# Reading a nanobody interface, edit by edit

The target is phosphopantetheinyl transferase from *Clostridium*.

Target sequence: MVKKIGNFNFIYVKDFYEISSIKIFHKLIKKENVIIIINSNETKNKFPIYKYLTYDETKKSKKYIRKEDRYNFHISHSIVNFLFMQWIGCEVEELPLKKGIFFKPYIDNDYQYKYNITHSKHCIAIIFSNLEVGIDVEYINRDIEHEVIIKGCFHKKEKERQLLNKIEFYRTWVAKEAYIKSIGKGLYKAIDTIYVEKELENYIQMYDEEEKVRQCVYIFEPFKNYIGGICINE

Starting nanobody, numbered sequentially: EVQLVESGGGLVQPGGSLTLSCAASGSVFSIFLMAWYRQAPGKKRELVAGISDEGDTKYMDSVKGRFTISRDNAKNSVYLQMNSLRAEDTAVYYCAARGGEGYNLSYWGQGTLVTVSS

Nothing here is measured in a lab: structures and outcomes alike are computed predictions.

## The three binding loops

Problem: What does Ser52Asn do in the binder's CDR2?

Solution: Predicted binding is essentially unchanged, so the start remains the reference, the best design so far. Ser52 grazes target Phe103, and Asn52 adds only glancing contact with target Lys99 and Tyr188.

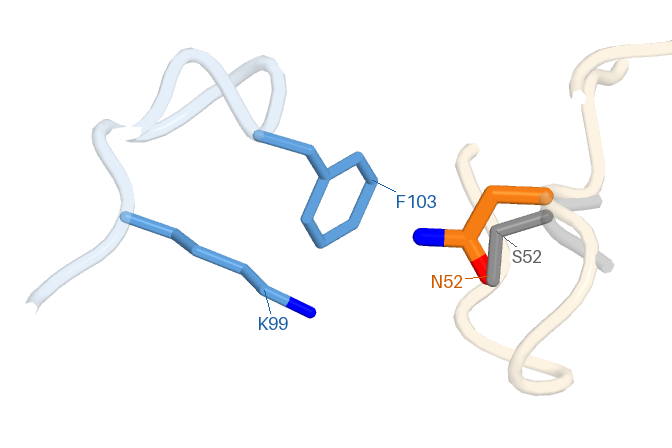
Ser52Asn beside target Lys99 and Phe103, with the old side chain gray, the new one orange and target residues blue. Each close-up shows one of several predicted models, with close polar atoms joined by dashes; the description keeps to bonds found in a majority of the models.

Problem: What about Phe29Leu in CDR1 with Tyr103Arg in CDR3?

Solution: The pair is computed to be neutral and is dropped. Either side chain at 29 only brushes target Ile65. Binder Tyr103 has no stable partner here, while arginine sits near the like-charged target Arg66.

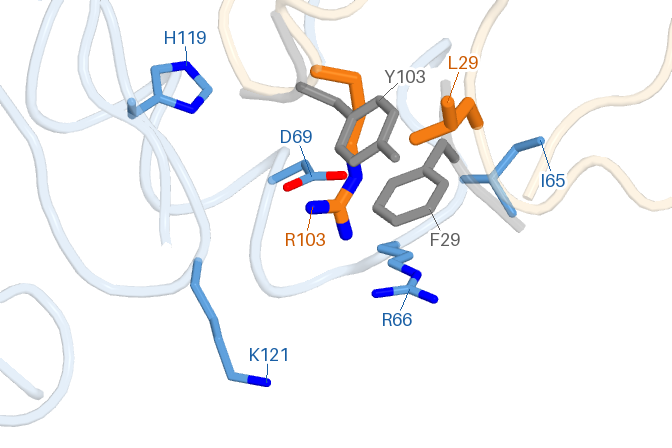
Phe29Leu and Tyr103Arg with target Ile65, Arg66 and Asp69.

Problem: How does Lys58Leu in CDR2 fare?

Solution: It is predicted to bind far more tightly and becomes the reference. Lysine lies against target Phe102 and Tyr188; leucine keeps both and adds target Phe103. This aromatic patch probably prefers a hydrophobic neighbor to a charged one. The backbone of binder Met34 also gains a hydrogen bond to target Tyr188.

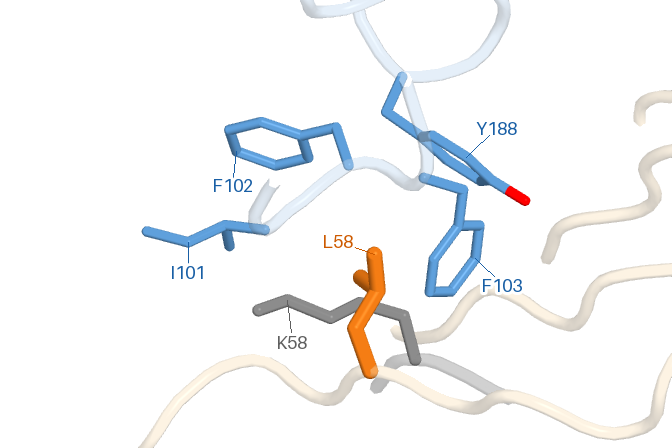
Lys58Leu with target Phe102, Phe103 and Tyr188.

## CDR3 and the target's acidic residues

Problem: What follows from Asn104Lys with Ser106Leu?

Solution: The design greatly underperforms the reference in silico. Lys104 replaces hydrogen bonds to target Asp136 and Glu138 with salt bridges, and Leu106 adds packing against target Trp173 and Ile191. However, binder Glu101 loses its backbone hydrogen bond to target Tyr64 and approaches the like-charged target Asp69. Such costs may outweigh the gains, though neither edit is isolated.

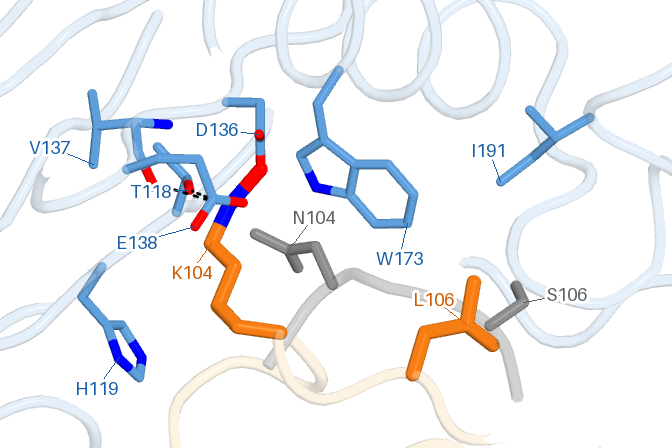
Asn104Lys and Ser106Leu with target Asp136, Glu138, Trp173 and Ile191.

Problem: What is the effect of Arg98Pro?

Solution: It is computed to be strongly unfavorable. Arg98 forms a salt bridge with target Glu177 and rests against target Leu187. Proline keeps neither contact, and the binder shifts. Its rigid ring may also distort the loop.

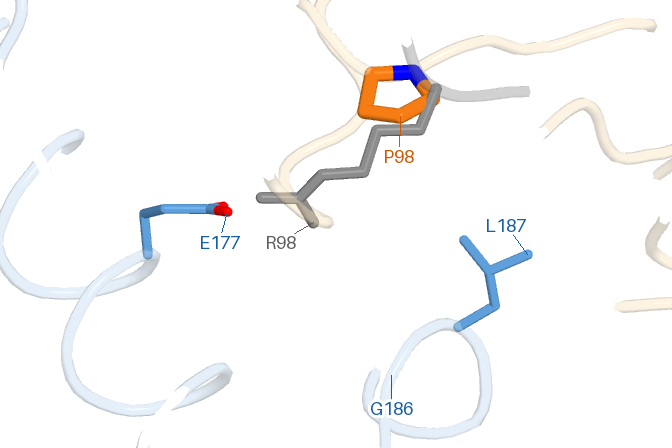
Arg98Pro with target Glu177, Gly186 and Leu187.

## The binder's acidic side chains

Problem: How do Asp53Met and Glu54Asp act together in CDR2?

Solution: They are predicted to impair binding severely. Met53 still touches target Lys60 and Lys63 but cannot form aspartate's salt bridges. Asp54 keeps the bridges to target Lys60 and Lys99 and adds Lys63. Removing a negative charge among these lysines is a plausible cost, but either edit could contribute.

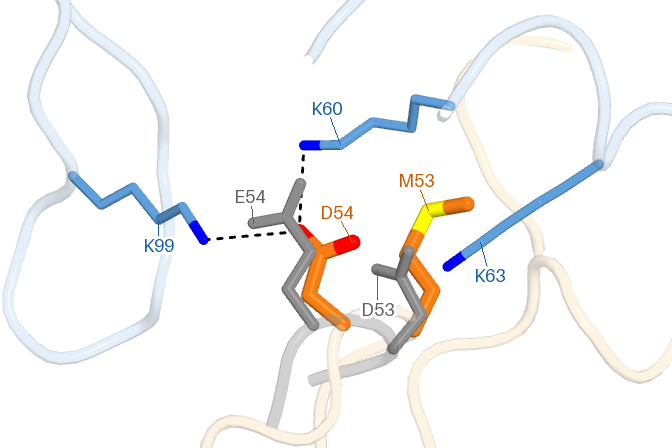
Asp53Met and Glu54Asp with target Lys60, Lys63 and Lys99.

Problem: What happens with Glu54Ile in CDR2 and Arg98Leu in CDR3?

Solution: Predicted binding is far weaker. The edits remove the charges that paired with target Lys60, Lys99 and Glu177. That may explain the drop, but the binder cannot be placed reliably, so its new contacts are unknown.

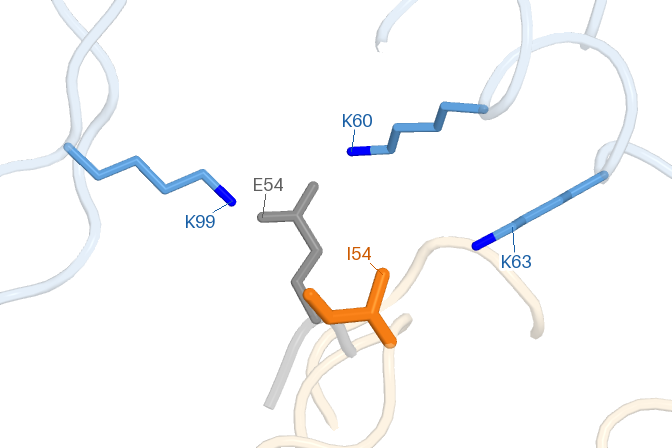
Glu54Ile with target Lys60, Lys63 and Lys99.

Problem: How about Ser30Met in CDR1 with Glu101Leu in CDR3?

Solution: This pair underperforms heavily in silico. In the reference, Ser30 hydrogen-bonds to the target backbone at Lys63 and Ile65, and Glu101 to target His77 and His119. Hydrophobic replacements probably forfeit those bonds, although no trustworthy structure emerges to confirm it.

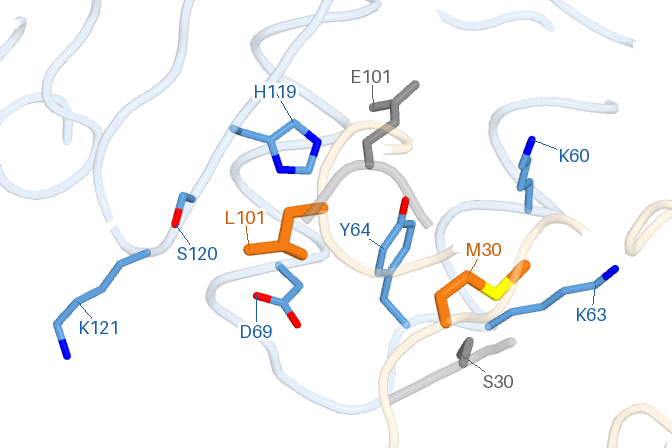
Ser30Met and Glu101Leu with target Lys63, Tyr64 and His119.

## CDR2 and the aromatic patch

Problem: What does Gly50Asn do?

Solution: It is computed to be highly unfavorable, leaving the Lys58Leu design as the reference. Gly50 just skims target Phe103 and Tyr188. There may be no room for a side chain, but the new complex is too uncertain to tell.

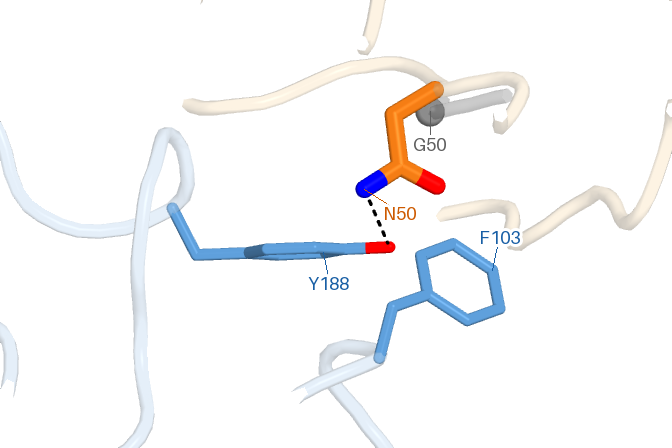
Gly50Asn with target Phe103 and Tyr188.

Problem: How does Ser52Asn fare with binder Leu58 in place?

Solution: Now it is predicted to improve binding and joins the reference. Both side chains lie against target Phe103, so the local contact explains little. Farther off, binder Gly102 gains a backbone hydrogen bond with target His119, and binder Asn104 settles against target Glu138. The edit's value apparently depends on its surroundings.

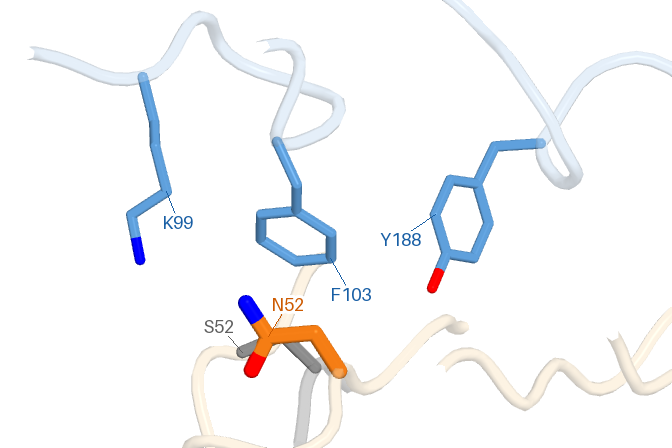
Ser52Asn with target Lys99, Phe103 and Tyr188.

Problem: What about Asn52Ile at the same position?

Solution: The design is predicted to bind much more weakly. Isoleucine still meets target Phe103, but the binder shifts and its CDR1 contacts rearrange. A branched, nonpolar side chain may fit less easily here than serine or asparagine.

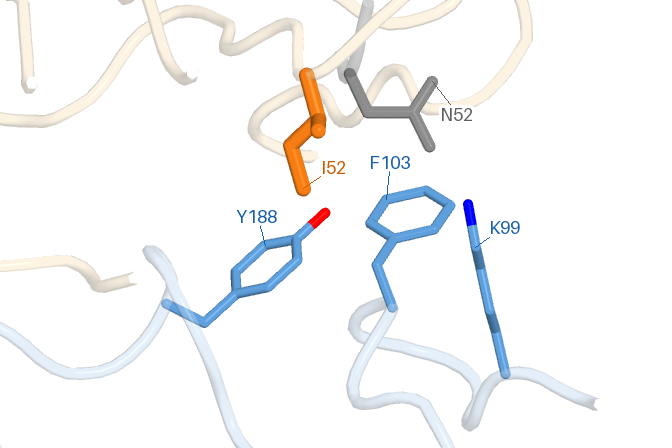
Asn52Ile with target Lys99, Phe103 and Tyr188.

Problem: What comes of Phe32Asp in CDR1 with Leu58Phe?

Solution: The combination is computed to be very unfavorable. Asp32 trades packing against target Lys60, Lys63 and Tyr64 for a salt bridge to Lys60. Phe58 keeps target Phe102 but loses target Phe103 and Tyr188, and binder Tyr37 also slips off Tyr188. The ring may be too bulky, though the edits cannot be separated.

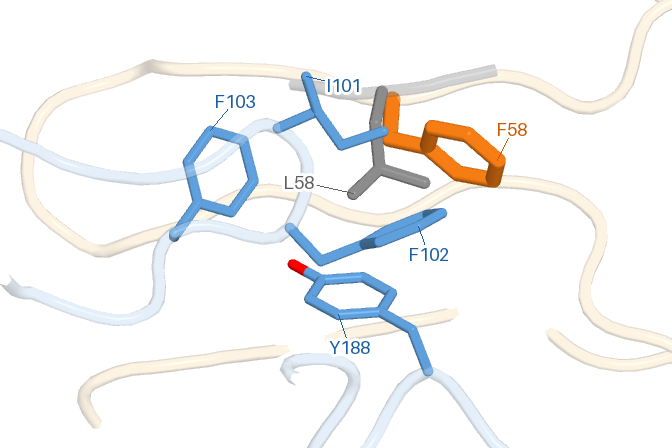
Leu58Phe with target Phe102, Phe103 and Tyr188.

## Along CDR3 and CDR1

Problem: How do Leu33Ile in CDR1 and Asn104Gly in CDR3 fare?

Solution: They underperform in silico and are dropped. Ile33 keeps contact with target Leu187 and adds Tyr188, while Gly104 gives up hydrogen bonds to target Asp136, Glu138 and the Val137 backbone. Losing that network is a likely, though unisolated, cause.

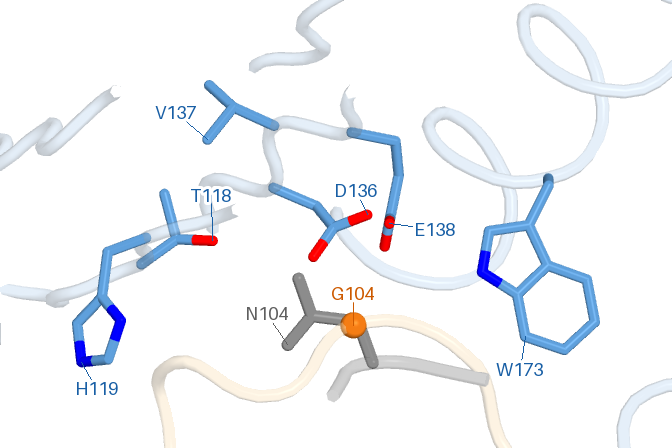
Asn104Gly with target Asp136, Val137 and Glu138.

Problem: What do Tyr103Ser and Ser106His do in CDR3?

Solution: The design outperforms the reference in silico and replaces it. Ser103 gives up tyrosine's hydrogen bonds to target Arg66 and Asp69. Where Ser106 hardly reaches the target, His106 nestles against target Trp173, Leu187 and Ile191 and hydrogen-bonds to Glu177. A polar ring seems suited to this mixed surface, but the credit belongs to the pair.

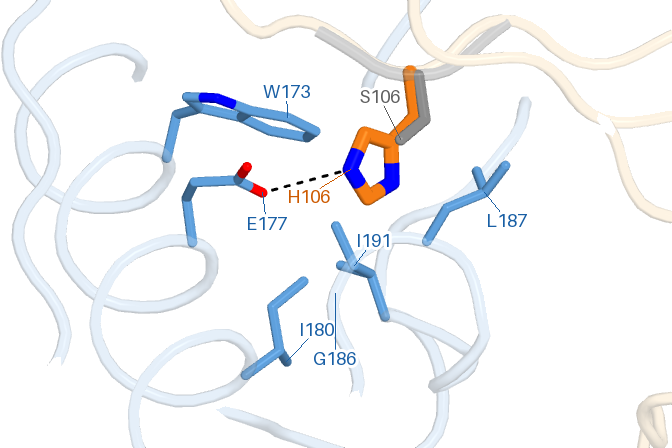
Ser106His with target Trp173, Glu177, Leu187 and Ile191.

Problem: What is the effect of Ser27Gln in CDR1?

Solution: Predicted binding stays about level, and the reference stands. Ser27 has no lasting contact, and glutamine merely grazes target Ile65. Neighboring CDR1 residues exchange contacts without evident benefit.

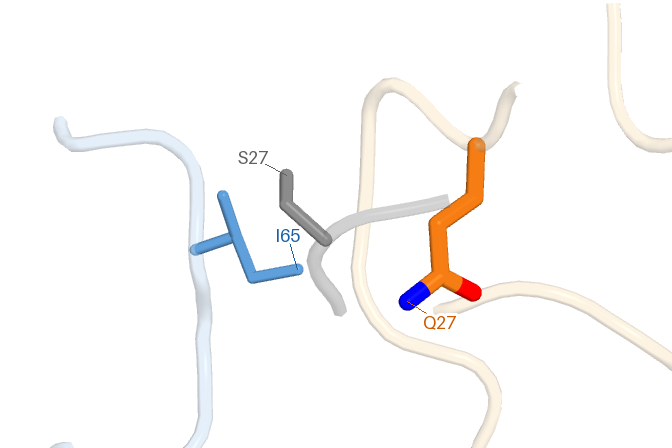
Ser27Gln beside target Ile65, with the old binder laid onto the new pose.

## The whole interface

The best design carries Ser52Asn, Lys58Leu, Tyr103Ser and Ser106His. Its interface is modelled confidently, and it is predicted to bind far more tightly than the start.

Final sequence: EVQLVESGGGLVQPGGSLTLSCAASGSVFSIFLMAWYRQAPGKKRELVAGINDEGDTLYMDSVKGRFTISRDNAKNSVYLQMNSLRAEDTAVYYCAARGGEGSNLHYWGQGTLVTVSS

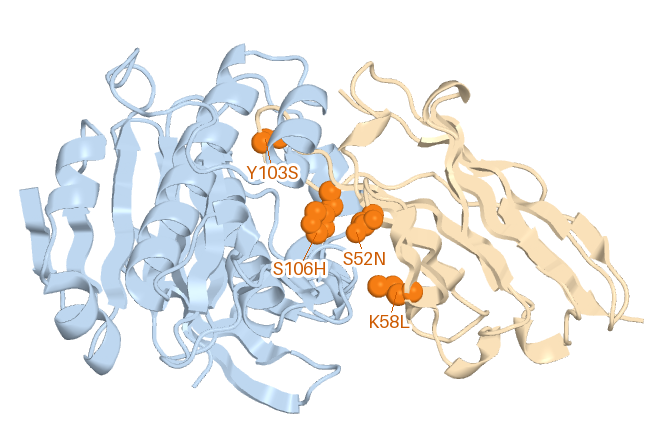
The final complex, with the target pale blue, the binder pale orange and side chains that differ from the start as orange spheres.

Against target Phe102, Phe103 and Tyr188, the predictions favor leucine at binder position 58, supported by a small polar residue at 52, preferably asparagine, and glycine at 50. The binder's framework Tyr37 and Leu47 also cover Tyr188.

Elsewhere they favor matching charges and hydrogen bonds: binder Asp53, Glu54 and Asp56 facing the target's lysines, binder Arg98 facing target Glu177, and binder Asn104 facing target Asp136 and Glu138. Binder His106, introduced with Ser103, suits the surface around target Trp173.

The predictions disfavor Gly50Asn, Asn52Ile and Arg98Pro individually. Paired edits also caution against hydrophobic replacements for the binder's charged contacts, phenylalanine at 58, and lysine or glycine at 104.